Student: The target is a bacterial dinitrogenase iron-molybdenum cofactor biosynthesis domain-containing protein: MIIAVSSKGSDLDSLVDERFGRANYFMIYDTDTDRFEALDNNVNAKSSQGVGVKAVEFLSGKNIDLVISGNFGPQAFSALTTADIKSALWSKGKVSEAIELARNDKLEYCTQANVGGHW

The starting design is an 89-residue minibinder: QLPYFPNLEAFLFYMIVLRKQLNRRRRRRRRRGGRPTRAELREDEATVERMIRFYRAYLASTSDPGDRETLRSMIAQREAELAEVRRQQ

Predicted structure:
Amino acid sequence: MIIAVSSKGSDLDSLVDERFGRANYFMIYDTDTDRFEALDNNVNAKSSQGVGVKAVEFLSGKNIDLVISGNFGPQAFSALTTADIKSALWSKGKVSEAIELARNDKLEYCTQANVGGHW
Amino acid sequence: QLPYFPNLEAFLFYMIVLRKQLNRRRRRRRRRGGRPTRAELREDEATVERMIRFYRAYLASTSDPGDRETLRSMIAQREAELAEVRRQQ
């Protein structure tokens, strides 16, 4: 299984970034080989609009099965669904922790966009 | 032939759909294990070449600097992908 996690930094000890399209990095982890790479998303993260769909296209060549982030807007969720990529909401800690939760089937998968909540 | 798109987001949805079968083939290969066949690599090559043509065509009609930068980045990624597919042949 290949997992993408929106990340504030470029290593597995980085915190999960709650923003999907505007995250600075995506950490790509292969649970079968334990290999990983950091994908720099900063060009896309600076875009004024459409960042969710841009992020999905940016990931599209990495054969992703699952994306973990804190929020998915409607267009991002639609793009992930179109690409046959599962999505899960979790941003409470480190990228390594998110990957371990996914490996153990401890994540809840989205069936719809989480509408941006007011805080 | 590239259809008309009202904006970059619509174009990118089209590109996601365009590569869907390539991504499904790659997932099947990963589950199967082993190396891709030559026929599989030729199908991948054809898809990635078509994507590059579409990105370049859309870039040629795009004036927004941010959108142009996004499209160039996506072209660079697809060119690296194409080179890798060709290397495996």

How does it sit?

Tutor: All structures and binding effects here are computed, not measured. In binder helix 1, L12, F13 and I16 cover a largely nonpolar target patch including V53, V56 and A79, while R24, R27 and R30 pair with target D84 and D65. Helices 2 and 3 lie against target K54, E57 and F58. Each mutant builds on the parent, the best design so far.

Student: Would L8→A, I16→A, Y55→Q and D67→E strengthen the grip?

Tutor: No, the predicted grip is far weaker. No reliable pose emerges, so the new contacts are unknown. The alanines probably remove useful bulk: L8 lay against target K54, and I16 against V56, E57, T82 and A83.

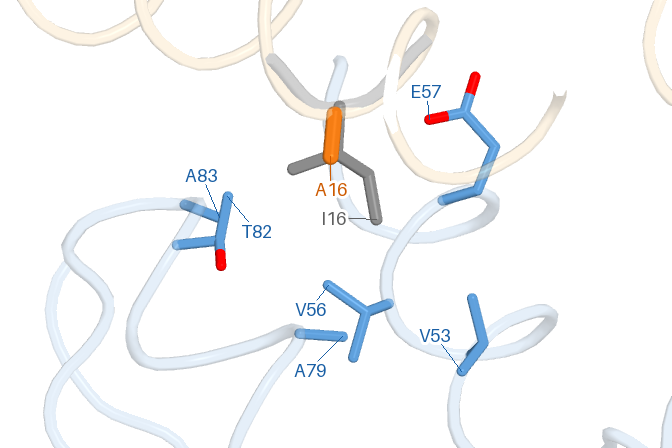
I16→A overlaid on the parent's pose near target V56, T82 and A83, with the old side chain gray, the new orange and the target blue. These views use one predicted model apiece and draw its polar contacts as dashes; some don't hold up in repeat predictions, and the text doesn't count them.

Student: Would ordering R27→Y with D67→N give me a better binder?

Tutor: No, a worse one is predicted. R27 made a salt bridge with target D65 and hydrogen bonds to the backbone of I64, A83 and D84. Neutral tyrosine only grazes D65, a likely cause; position 67 stays marginal.

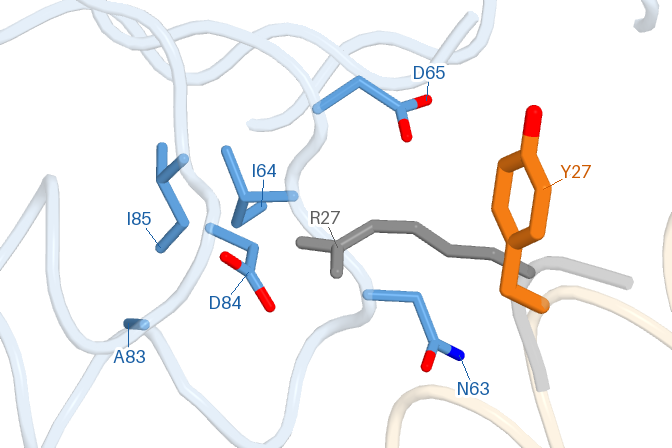
R27→Y near target I64, D65, A83 and D84.

Student: Would E9→P with R30→A raise or lower binding?

Tutor: Lower it sharply, the model says. Proline trades target V53 and Q75 for G50. Alanine gives up R30's contacts with target I2, N63 and D65. Either could be responsible.

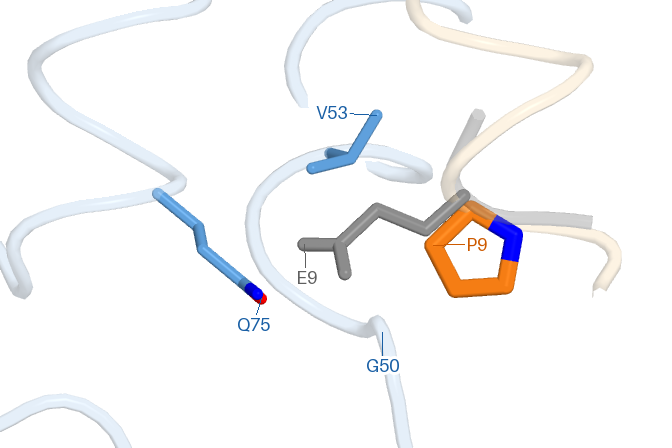
E9→P near target G50, V53 and Q75.

Student: Would F13→L, R27→I, Y55→R and R78→Y tighten the hold?

Tutor: No, the modelled hold is much weaker. Binder R55 and Y78 both bond to target E57, but L13 loses S78 and I27 has no lasting partner. Binder R30 also lets go of I2 and N63, suggesting that end of the interface loosens.

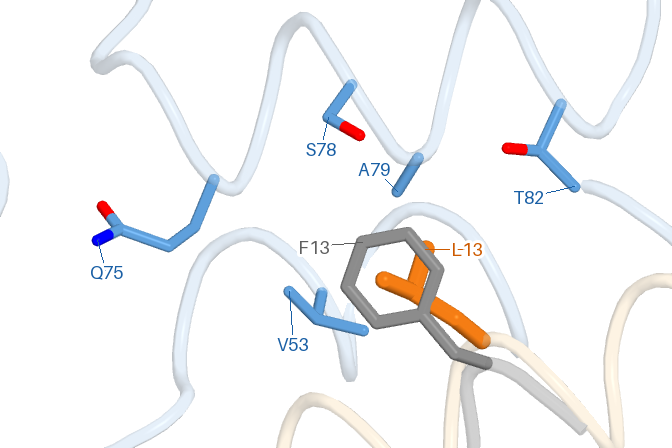
F13→L near target V53, S78 and A79.

Student: Would A57→M with M74→F be a better binder to order?

Tutor: Yes, it is predicted to be better and becomes the parent. F74 keeps methionine's contacts with target K54 and E57 and adds F58, plausibly because a broad ring covers more surface. Binder position 57 stays out of steady contact, though an indirect contribution is possible.

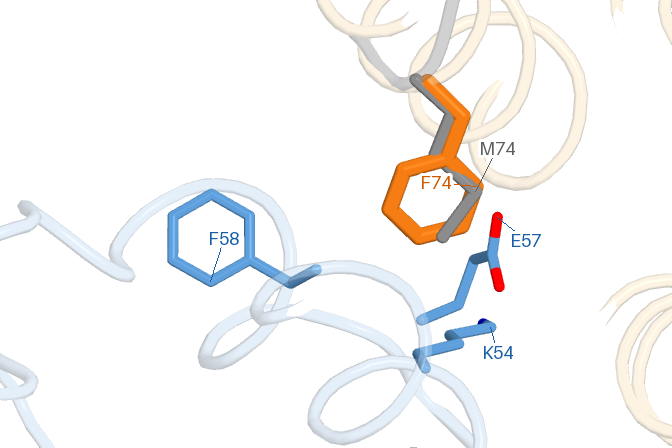
M74→F near target K54, E57 and F58.

Student: Should L12→F with R19→E raise or lower binding?

Tutor: Lower it, by prediction. F12 loses leucine's contact with target V53. E19 gives up a hydrogen bond to target S60 and puts negative charge near E57, which probably repels it.

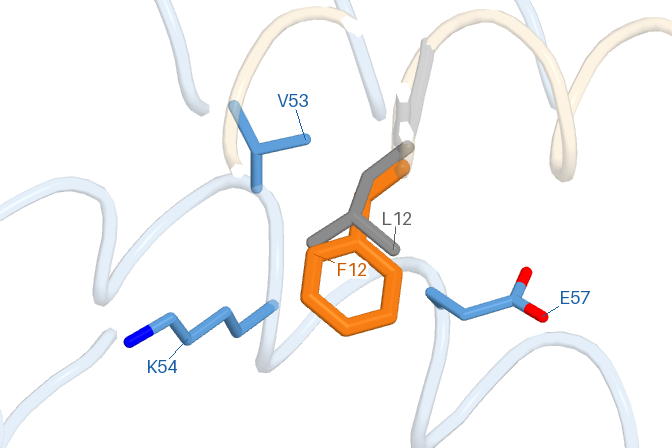
L12→F near target V53, K54 and E57.

Student: Would L12→F grip harder alongside K20→R, E40→D and M51→E?

Tutor: No, the computed grip weakens. F12 again misses target V53, hinting that leucine's shape fits better. R20 adds contact with target D84 as binder R27 loses it. Neither D40 nor E51 steadily touches the target.

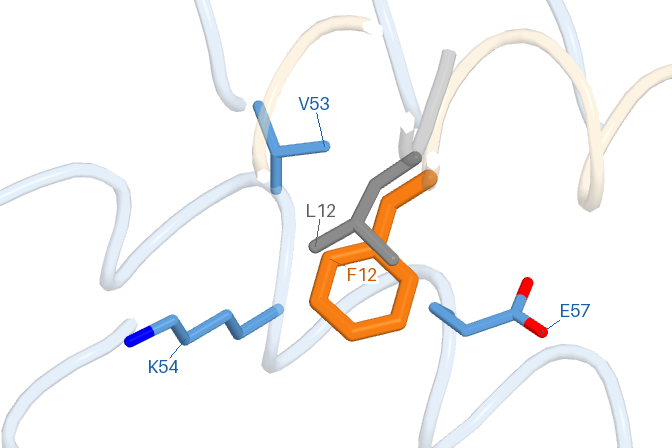
L12→F in this mutant, beside target V53, K54 and E57.

Student: Would ordering R30→K with Q77→E improve my binder?

Tutor: No, expect a worse binder. Lysine still touches target I2, but trades N63 and D65 for salt bridges with target D30 and D32, so charge alone may not replace arginine. E77 loses glutamine's faint contacts.

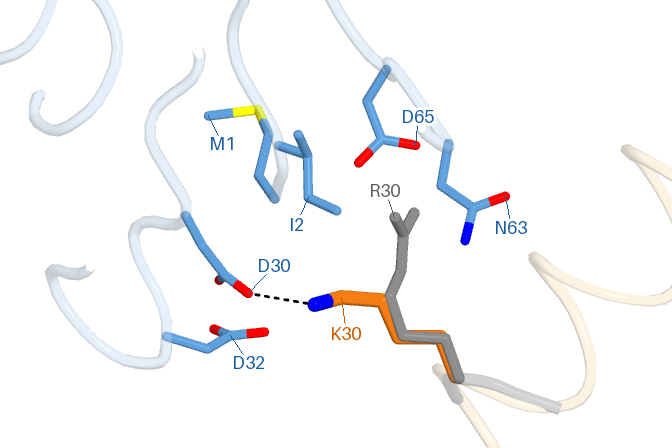
R30→K near target I2, D30, D32, N63 and D65.

Student: Would K20→R, R26→L, T70→S and S73→T raise or lower binding?

Tutor: Raise it, in the prediction, so all four carry forward. T73's extra methyl may help: it reaches target F58, whose backbone also gains a hydrogen bond from binder Q77. R20 and S70 keep target T82 and K54 respectively, and L26 remains peripheral. No single mutation can take the credit.

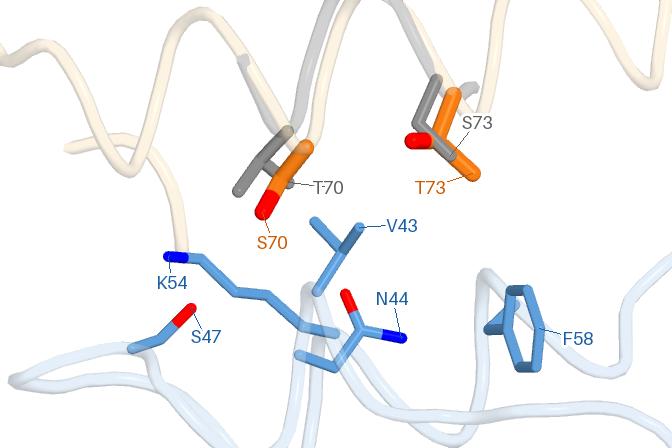
T70→S and S73→T near target V43, K54 and F58.

Student: Would E9→H with L26→Y strengthen the grip?

Tutor: No, the predicted grip weakens. H9 hydrogen-bonds to target Q75 and Y26 settles against N63, but binder L8, R27 and R30 each lose a contact. Those losses may outweigh the gains.

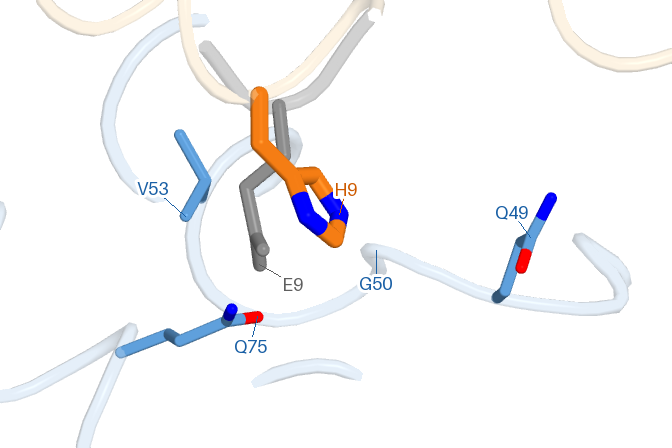
E9→H near target G50, V53 and Q75.

Student: Would R19→S, R20→G, E69→V and F74→H make a better order?

Tutor: No, a far worse binder is predicted. S19 still bonds to target S60, and H74 keeps the same neighbors with a more polar ring. G20 loses the bond to target T82 and may destabilize the helix, V69 pulls back from V43, and salt bridges from binder R24 and D67 disappear.

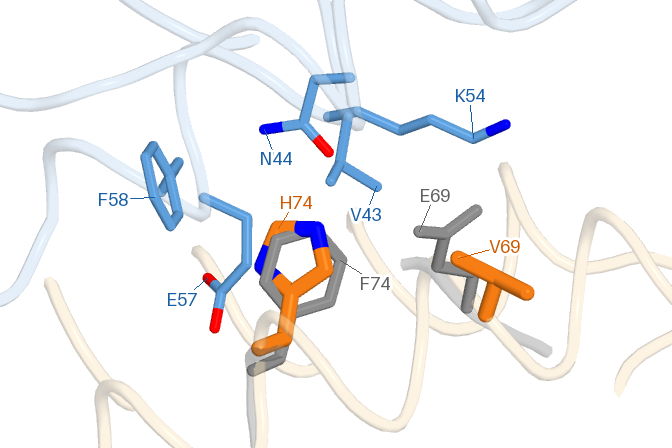
F74→H and E69→V near target V43, K54, E57 and F58.

Student: Would V17→G with T73→L raise or lower binding?

Tutor: Neither; predicted binding is about unchanged, and the parent stays. L73 keeps target F58 and adds V43, while position 17 only brushes T82 either way. Glycine's cost to the helix could mask a gain.

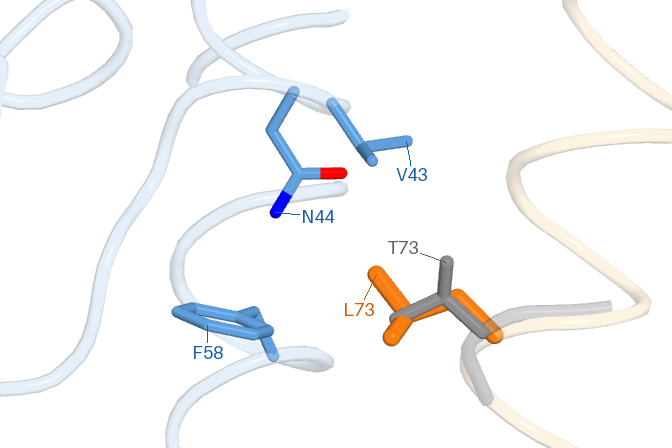
T73→L near target V43 and F58.

Student: Would R24→K with Y55→R tighten the hold?

Tutor: No, the modelled hold loosens. Shorter K24 loses the salt bridge to target D84, although binder R20 picks one up. R55 pairs with target E57 but lacks tyrosine's ring packing, which may matter more than charge.

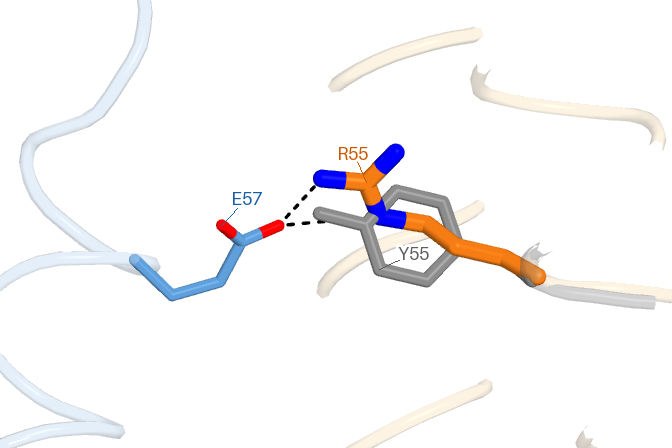
Y55→R beside target E57.

Student: Would ordering R19→H, L26→F, D67→A and E69→A get me something better?

Tutor: No, something worse is predicted. H19 moves its hydrogen bond from target S60 to E57. F26 meets target I2 and N63, perhaps displacing binder R30, which loses contacts with both. The alanines forfeit a salt bridge to target K54 and most contact with V43.

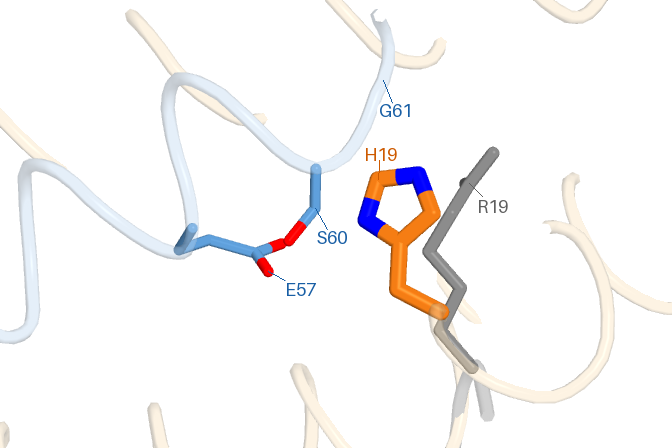
R19→H near target E57, S60 and G61.

Student: Would L12→A, I16→V, R19→Q and Q77→E raise or lower binding?

Tutor: Lower it greatly, as computed. A12 loses target E57 and V16 loses T82, so the nonpolar center is probably underfilled. Q19 drops the bond to target S60. E77 gains a salt bridge with target K62 but loses the F58 backbone bond, and binder R27 releases D65.

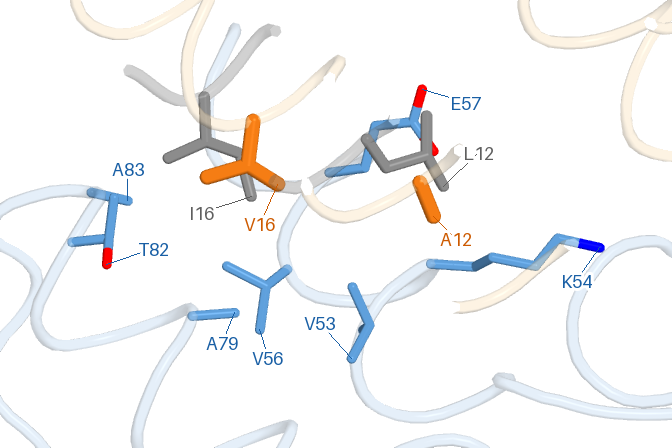
I16→V and L12→A near target V53, V56, E57 and T82.

Student: Would F13→Y, R30→D, D67→E and E69→F strengthen the grip?

Tutor: No, a weaker grip is predicted. Y13 hydrogen-bonds to target S78 and T82 but leaves V53. Binder D30 loses all of arginine's contacts, plausibly repelled by target D65. E67 loses target K54, while F69 keeps V43.

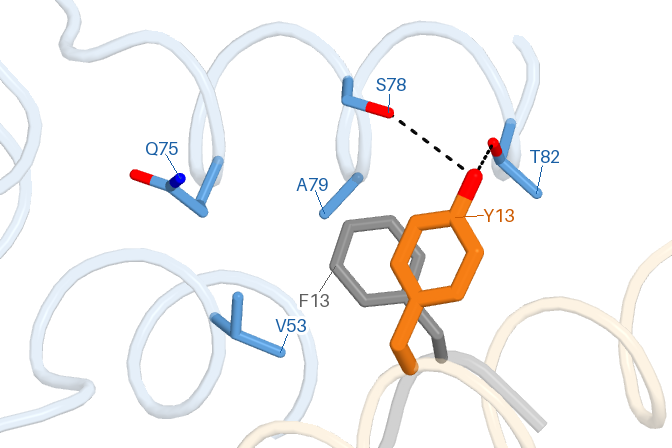
F13→Y near target V53, S78, A79 and T82.

Student: Which design is best overall?

Tutor: The one carrying K20→R, R26→L, A57→M, T70→S, S73→T and M74→F, predicted to bind far better than the start, with a confidently modelled interface: QLPYFPNLEAFLFYMIVLRRQLNRRLRRRRRRGGRPTRAELREDEATVERMIRFYRMYLASTSDPGDRESLRTFIAQREAELAEVRRQQ

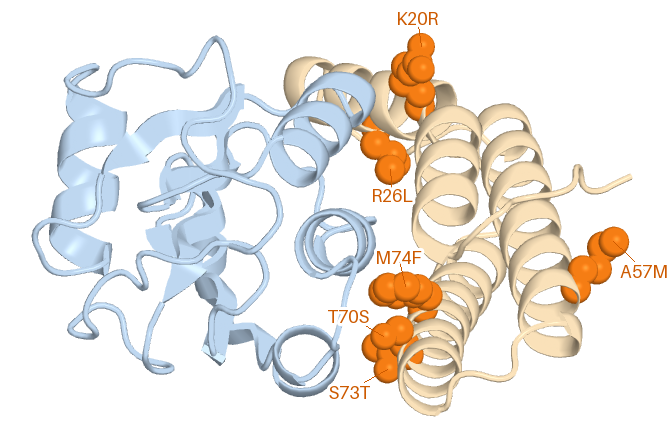
The final complex, with the target pale blue, the binder pale orange and changed side chains as orange spheres.

Student: What does this target want from a binder?

Tutor: Mutations came in groups, so each preference is an inference. The predictions favor binder L12, F13 and I16 over the patch around target V53, V56 and A79. They favor arginines at 24, 27 and 30 facing target D84 and D65, with R19 and R20 bonding to S60 and T82. Target E57 suits the binder's Y55 ring, K54 pairs with binder D67, and F58 suits binder F74, Q77 and threonine or leucine at 73.

They argue against shrinking the nonpolar center, enlarging L12, putting acids near target E57 or D65, and adding contacts at the expense of the R27 and R30 networks.